Q: Which residue stands out at this site on N-acetylmuramoyl-L-alanine amidase from Atopobiaceae? The binder is a 70-residue minibinder.

The target sequence is: MNVHYSTGRFGQSISKIVIHHNVGNLTTETIYSTWQTRAASAHYQVEANGTVGQLVLDSNTAWHAGNWTINTQSIGIEHADYKDGNGQWRMTEATINSGARLVAALCLQYSLGRPQWGVNVVGHNECVSTECPASLAVGGSQHDEYITKAQEWYDKLSKI

The starting binder is: MEELLKELSEKFGVEVKINAEHSVNLYKENKHIMLFIFGKAIMVFIMNKEAYELDDEIREFLEEKGYKVF

Predicted structure:
């Protein structure tokens, strides 16, 4: 990204990962284009096929959580989703696996500990009033699958 | 690690840029193709469809150097 992020972390360390959904089946290119004209960003985009894009370097502050303090202390991960036959937001298996894999790797890289929702991994809706990240939020239809896969990846990587 | 990444850059024609203390981004022809996150193993993230063509070869290279790759 060339706009809509802040350089550096303003003396803060990364301590949280914030989970978002696109409200659509977006690619890294389409969300990059959206954020050229909207004052927002995130560090990573996970696409429907599991491809991961990076829009803001980890060393910089993305504008994703709706709270400046949380922005300076966190990694924001966006996920492509779609409406199912009942009009509910859902994510592909590839998106969930890649997102969970990324969460686990970041937890190891930044020494955050085992992924634990509400501690080192939180939904956007836990930062501000929003429905994001919908199916991944606490009580959402894919929440338990996502955090369990992140924990399983973390445990596997930690044993090496 | 610097030597590993230099050799990888030369072998595959990729540019390596630091992301964080223990992670790097790989670019080919100015496209972001991969992110590596280093621990005891190397986590490889595919950043674009064109990287699928290099994925097996890059993983094999890293494994030949003694790294476990995911």
């Amino acid at each position: 990204m060339n706009v809509h992020y802040s350089t550096g972390r303003f003396g803060q360390s990364i301590s949280k990962i914030v989970i978002h959904h696109n409200v659509g089946n977006l690619t890294t290119e389409t969300i990059y284009s959206t954020w050229q004209t909207r004052a927002a960003s995130a560090h990573y985009q996970v696409e429907a096929n599991g491809t991961v894009g990076q829009l803001v370097l980890d060393s910089n502050t993305a504008w994703h959580a709706g709270n400046w303090t949380i922005n300076t202390q966190s990694i924001g991960i966006e996920h492509a989703d779609y409406k199912d036959g009942n009009g509910q937001w859902r994510m592909t298996e590839a998106t969930i696996n890649s997102g969970a894999r990324l969460v686990a790797a970041l937890c190891l890289q930044y020494s955050l500990g085992r992924p634990q929702w509400g501690v080192n991994v939180v939904g956007h809706n836990e930062c501000v009033s929003t429905e994001c990240p919908a199916s991944l939020a606490v009580g959402g239809s894919q929440h338990d699958e996502y955090i369990t896969k992140a924990q399983e990846w973390y445990d596997k990587l930690s044993k090496i | 690690m610097e030597e590993l990444l230099k050799e990888l850059s030369e072998k595959f024609g990729v540019e390596v840029k630091i992301n964080a203390e223990h992670s790097v981004n790989l670019y080919k022809e100015n496209k972001h193709i991969m992110l590596f996150i280093f621990g005891k193993a190397i986590m490889v993230f595919i950043m674009n469809k064109e990287a699928y063509e290099l994925d097996d070869e890059i993983r094999e290279f890293l494994e030949e150097k003694g790294y476990k790759v995911f």

A: An arginine on a target helix, which offers both a charged tip for hydrogen bonds and a long stem for nonpolar side chains to lie against. All structures and binding effects here come from computation rather than measurement. Each round makes replacements in the parent sequence, meaning the best binder so far.

Q: How does Asn25→Asp + Met47→Ile change binding?

A: It erodes predicted binding, leaving no reliable pose. In the parent sequence, Asn25 hydrogen-bonds to target Gln54, and Met47 lies against target Val52, Gly53 and Gln54. Either the new charge or the branched side chain may suit that strand poorly.

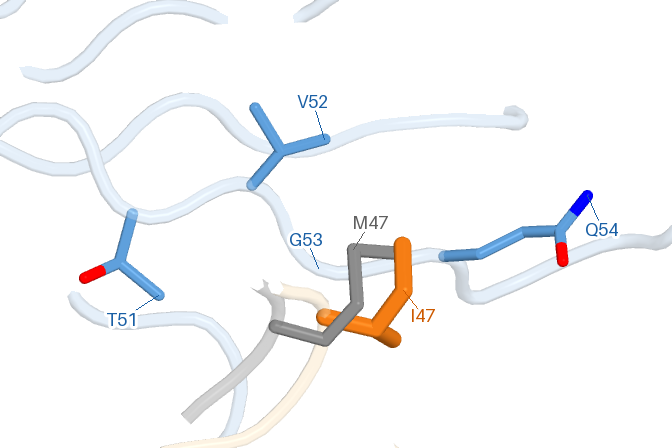
Met47→Ile beside target Thr51, Val52, Gly53 and Gln54, with the old side chain gray, the new one orange and target residues blue. Only one of the repeated predictions is pictured each time, with dashes for its possible hydrogen bonds; the text goes by what most predictions agree on, which may be fewer bonds.

Q: Does Asn19→Ile + Ala41→Asn outperform the parent sequence?

A: No, it is predicted to underperform, and its placement is uncertain. Binder Asn19 hydrogen-bonds to target Gln54 and Asp58, which isoleucine's side chain cannot do. Binder Ala41 touches target Ile160, a nonpolar partner less suited to asparagine. Either replacement could be responsible.

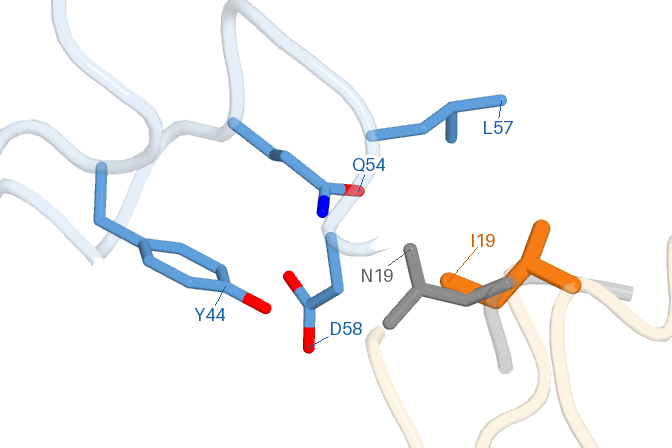
Asn19→Ile, laid onto the earlier pose, near target Tyr44, Gln54 and Asp58.

Q: What does Ile37→His + Lys40→Val do to the strength of the complex?

A: It is expected to weaken it, and no dependable pose emerges. Histidine brings polarity where binder Ile37 meets target Ala105 and Gln109, while valine cannot repeat binder Lys40's hydrogen bond to the backbone of target Ile160.

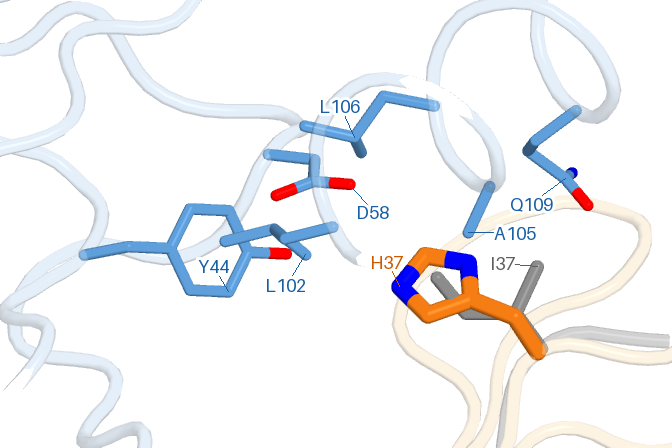
Ile37→His near target Ala105, Leu106 and Gln109.

Q: Does Ala41→Gly make a better binder?

A: No, its predicted binding is about the same. Without the methyl group, the residue only grazes target Ile160, suggesting that this contact matters little here.

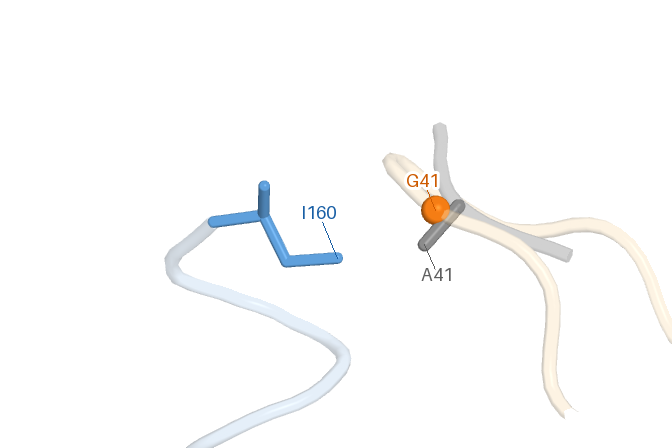
Ala41→Gly beside target Ile160.

Q: Is Val44→Lys + Phe45→Tyr a gain or a loss?

A: Seemingly a loss, as modelled, with no settled pose. Binder Val44 bonds to target Arg101 through its backbone, and binder Phe45 rests against target Arg101, Leu102 and Ala105. Burying tyrosine's hydroxyl may be costly, though the lysine could also contribute.

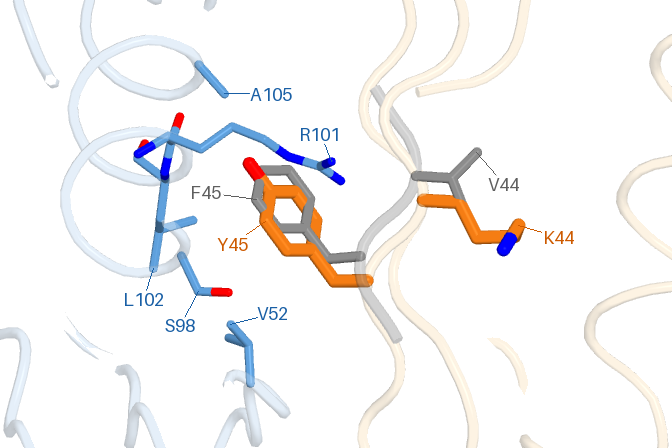
Val44→Lys + Phe45→Tyr near target Val52, Arg101, Leu102 and Ala105.

Q: Does Leu35→Met + Ile46→Leu hurt or help?

A: It helps predicted binding, and both enter the parent sequence. Their own contacts don't explain why: binder residue 35 still touches target Tyr44, and binder residue 46 keeps its backbone bond to target Val52. Elsewhere, binder Ala20 meets target Tyr110 and binder Tyr52 hydrogen-bonds to target Thr51, while binder Ser23 loses its bond to target Gln109.

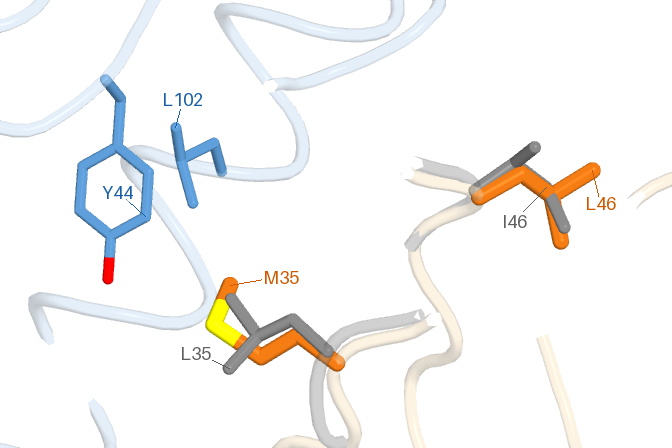
Leu35→Met + Ile46→Leu with target Tyr44 and Leu102.

Q: How does His32→Asn change binding?

A: It boosts computed binding and is carried forward. Histidine leans on target Gln54, which the smaller asparagine hardly reaches. Binder Lys40 regains its bond to the backbone of target Ile160, but binder Asn19 loses a bond to target Asp58 and binder Ala20 leaves target Tyr110. These mixed changes offer no clear cause.

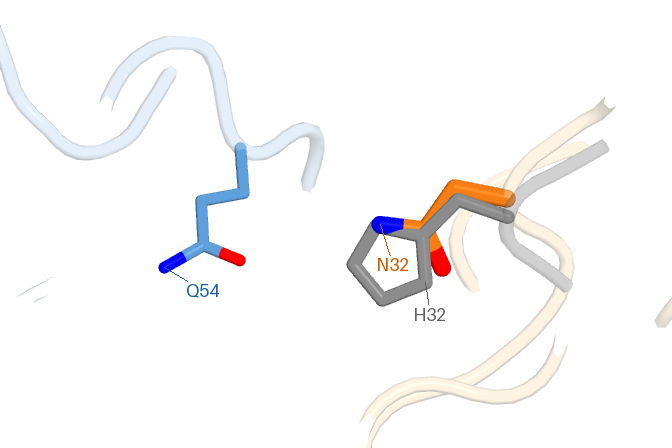
His32→Asn beside target Gln54.

Q: Does Met34→Asp + Ala41→Gly beat the parent sequence?

A: No, it underperforms in the prediction. Binder residue 34 has no lasting target contact either way, and residue 41 still just brushes target Ile160. The cause may be indirect: binder Tyr52 loses its bond to target Thr51, and binder Phe70 trades contact with target Trp153 for a backbone bond to target Arg101.

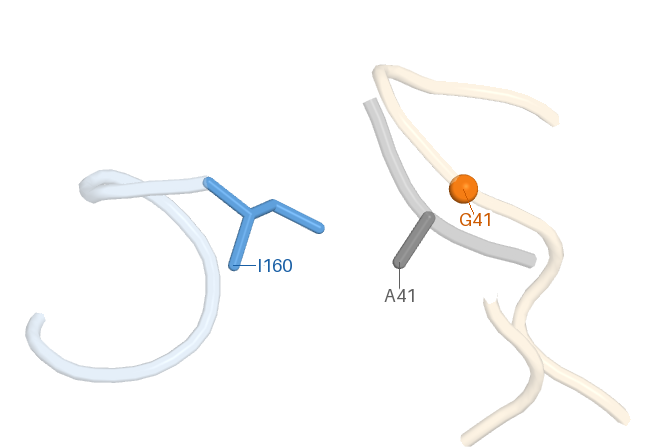
Ala41→Gly next to target Ile160.

Q: What does Met34→Asp + Met35→Leu do to the complex?

A: It greatly strengthens the modelled complex and becomes the parent sequence. Binder Asp34 only skims target Gln54, and the restored Leu35 gives up methionine's contact with target Tyr44. Binder Ala20 and His22 now engage target Gln109, binder Phe36 takes over from Ile37 against target Ala105, and binder Asn19 and Asn25 lose their bonds to target Gln54. The binder may be settling differently against the helix. Since Asp34 also appears in the previous round's loss, the benefit seems to depend on context.

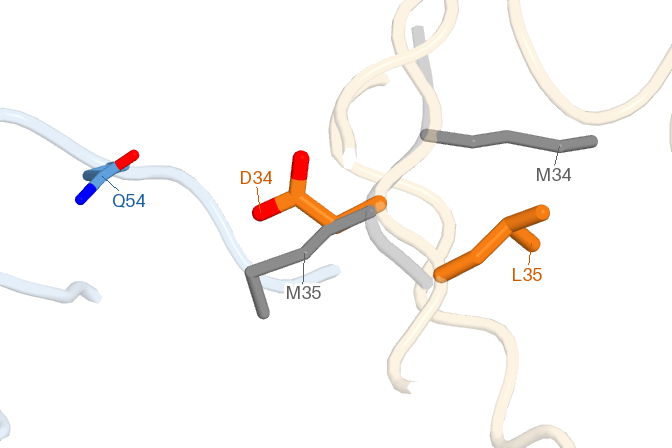
Met34→Asp + Met35→Leu near target Gln54, with the old binder laid onto the new pose.

Q: Does Met47→Val improve the binder?

A: No, it makes a far worse one by prediction. Methionine lies across target Val52 and Gly53, whereas valine scarcely touches them, probably for lack of reach. Binder Phe38 also leaves target Leu157, and binder Phe70 loses its backbone bond to target Arg101.

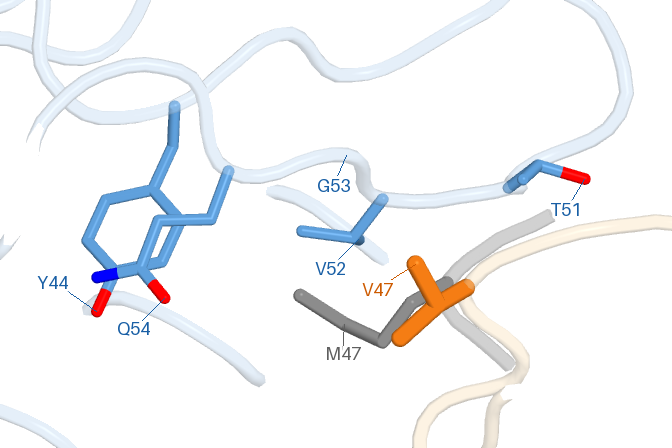
Met47→Val beside target Thr51, Val52 and Gly53.

Q: In your view, is Phe36→Leu a gain or a loss?

A: A large predicted loss, with no trustworthy pose. The binder's ring covers target Ala105, Leu106 and Gln109. Leucine is also nonpolar, so the ring's size and flatness probably matter.

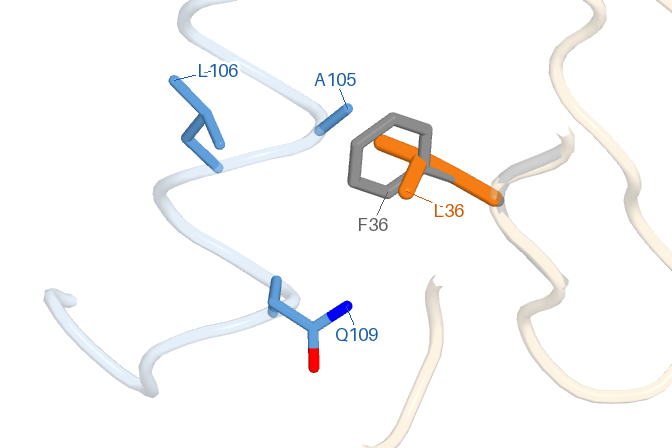
Phe36→Leu, laid onto the earlier pose, against target Ala105, Leu106 and Gln109.

Q: Say whether Met43→Gly + Leu46→Ser hurts or helps.

A: It hurts predicted binding badly, leaving the pose unresolved. Glycine removes the side chain spanning target Arg101, Trp153 and Leu157. Serine could in principle keep binder Leu46's backbone bond to target Val52, but either replacement may destabilize the binder strand they share.

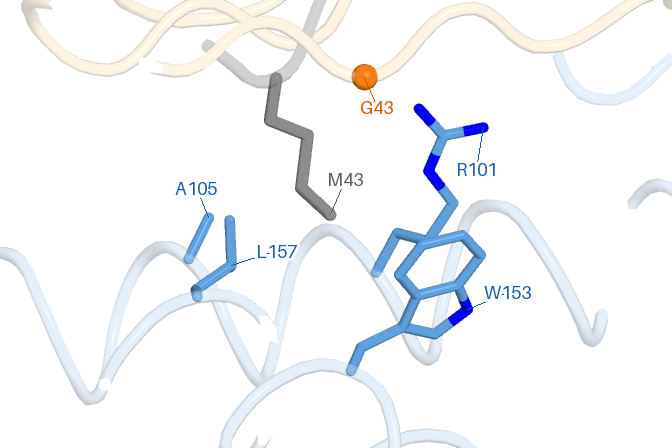
Met43→Gly near target Arg101, Trp153 and Leu157.

Q: How does Glu21→Asn + Phe45→Trp affect binding?

A: It sharply erodes computed binding, and the binder cannot be placed reliably. Binder Glu21 bonds to target Gln109 through its backbone, while binder Phe45 nestles among target Val52, Arg101, Leu102 and Ala105. Tryptophan may be too bulky there, although its effect is not isolated.

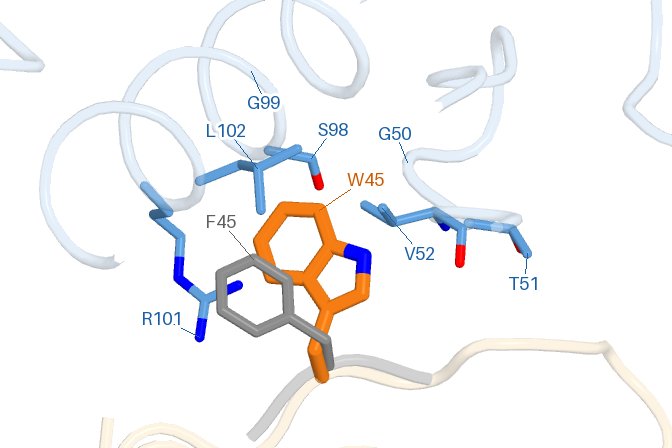
Phe45→Trp, laid onto the earlier pose, among target Val52, Ser98, Arg101 and Leu102.

Q: Is it correct that Lys68→Tyr outperforms the parent sequence?

A: No, predicted performance is on par, so lysine stays. Both side chains rest on target Ile160, and the ring apparently adds little.

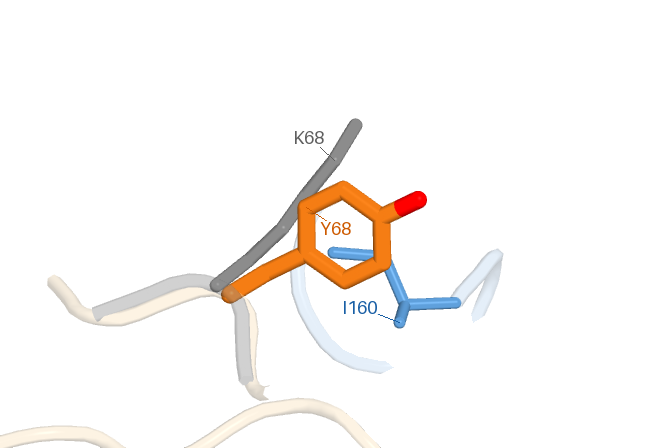
Lys68→Tyr beside target Ile160.

Q: What does Met43→Leu + Phe45→Asp do to the complex?

A: It is predicted to weaken it greatly, and the pose shifts. Binder Leu43 keeps target Trp153 but misses Arg101 and Leu157. Binder Asp45 forms a salt bridge with target Arg101, which apparently cannot make up for the lost packing. Binder Ala20 and His22 leave target Gln109, with Ala20 moving to target Tyr44 and Gln54.

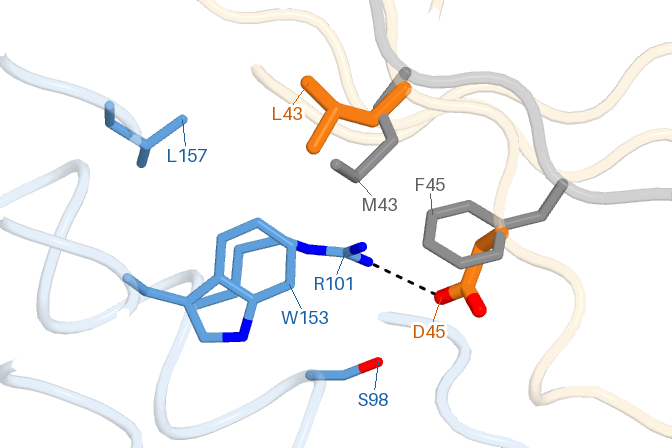
Met43→Leu + Phe45→Asp near target Arg101, Trp153 and Leu157, with the old binder laid onto the new pose.

Q: Does Phe45→Met make a better binder?

A: No, a worse one, as modelled. Methionine keeps target Val52, Arg101 and Leu102 but misses Ala105. Among other shifts, binder Phe36 leaves target Leu106. A flexible chain seems to fill this space less well than the ring.

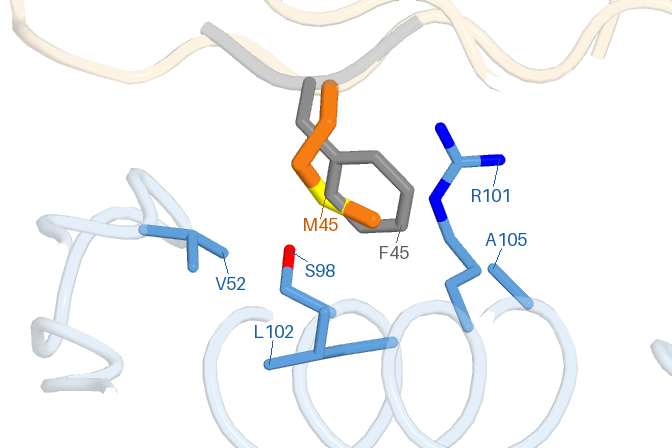
Phe45→Met among target Val52, Arg101, Leu102 and Ala105.

Q: Would you call Phe36→His + Leu46→Ala a gain or a loss?

A: A large computed loss, without a credible pose. Histidine puts a smaller, polar ring where phenylalanine covers target Ala105, Leu106 and Gln109. Alanine may also give less support to the binder strand that pairs with target Val52.

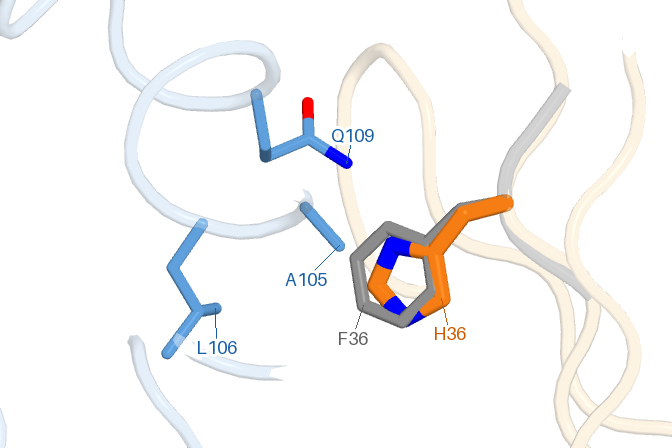
Phe36→His, laid onto the earlier pose, against target Ala105, Leu106 and Gln109.

Q: Does Ala41→Val hurt or help?

A: It hurts predicted binding severely. Alanine sits against target Ile160, while valine only grazes target Ala105, Leu108 and Leu157. Binder Phe38, Met43 and Phe70 lose target Leu157, Trp153 and Ile160 respectively, suggesting that the extra bulk disturbs neighboring contacts.

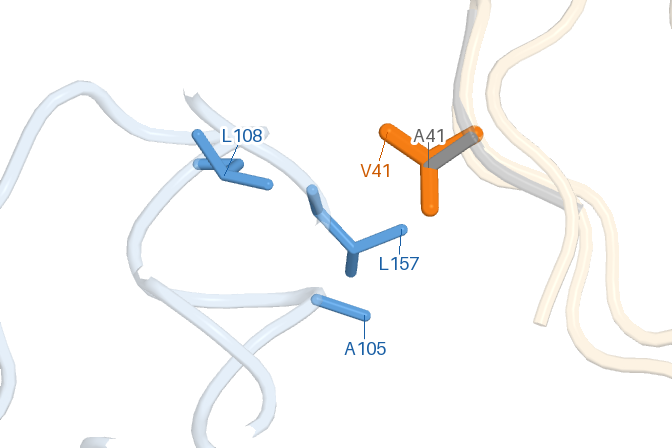
Ala41→Val near target Ala105, Leu108 and Leu157, with the old binder laid onto the new pose.

Q: Which design is best overall?

A: The one from round nine, predicted to bind far better than the start. It carries His32→Asn + Met34→Asp + Ile46→Leu, with position 35 back to leucine.

Its sequence is: MEELLKELSEKFGVEVKINAEHSVNLYKENKNIDLFIFGKAIMVFLMNKEAYELDDEIREFLEEKGYKVF

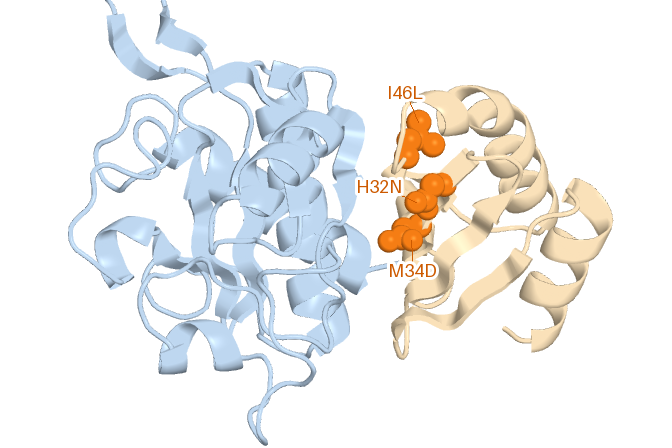
The final complex, with the target pale blue, the binder pale orange and side chains that differ from the start as orange spheres.

Q: What does this target want from a binder?

A: The predictions favor closely fitted nonpolar side chains against its helices. Binder Phe36 covers target Ala105, Leu106 and Gln109, and binder Phe45 sits between target Val52 and the Arg101 helix. Binder Phe38, Met43 and Phe70 extend that surface around target Leu157, though no round isolates their contributions.

They also favor a long methionine at binder position 47, a small alanine at 41, and backbone hydrogen bonds to target Val52, Arg101 and Gln109. Binder Asn32 and the Asp34 and Leu35 pairing are favored despite little direct contact, and position 68 accepts lysine or tyrosine.

They disfavor smaller or polar substitutes for binder Phe36 and Phe45, possibly a larger ring at 45, shorter branched residues at 47, added bulk at 41, and giving up nonpolar packing for a salt bridge to target Arg101.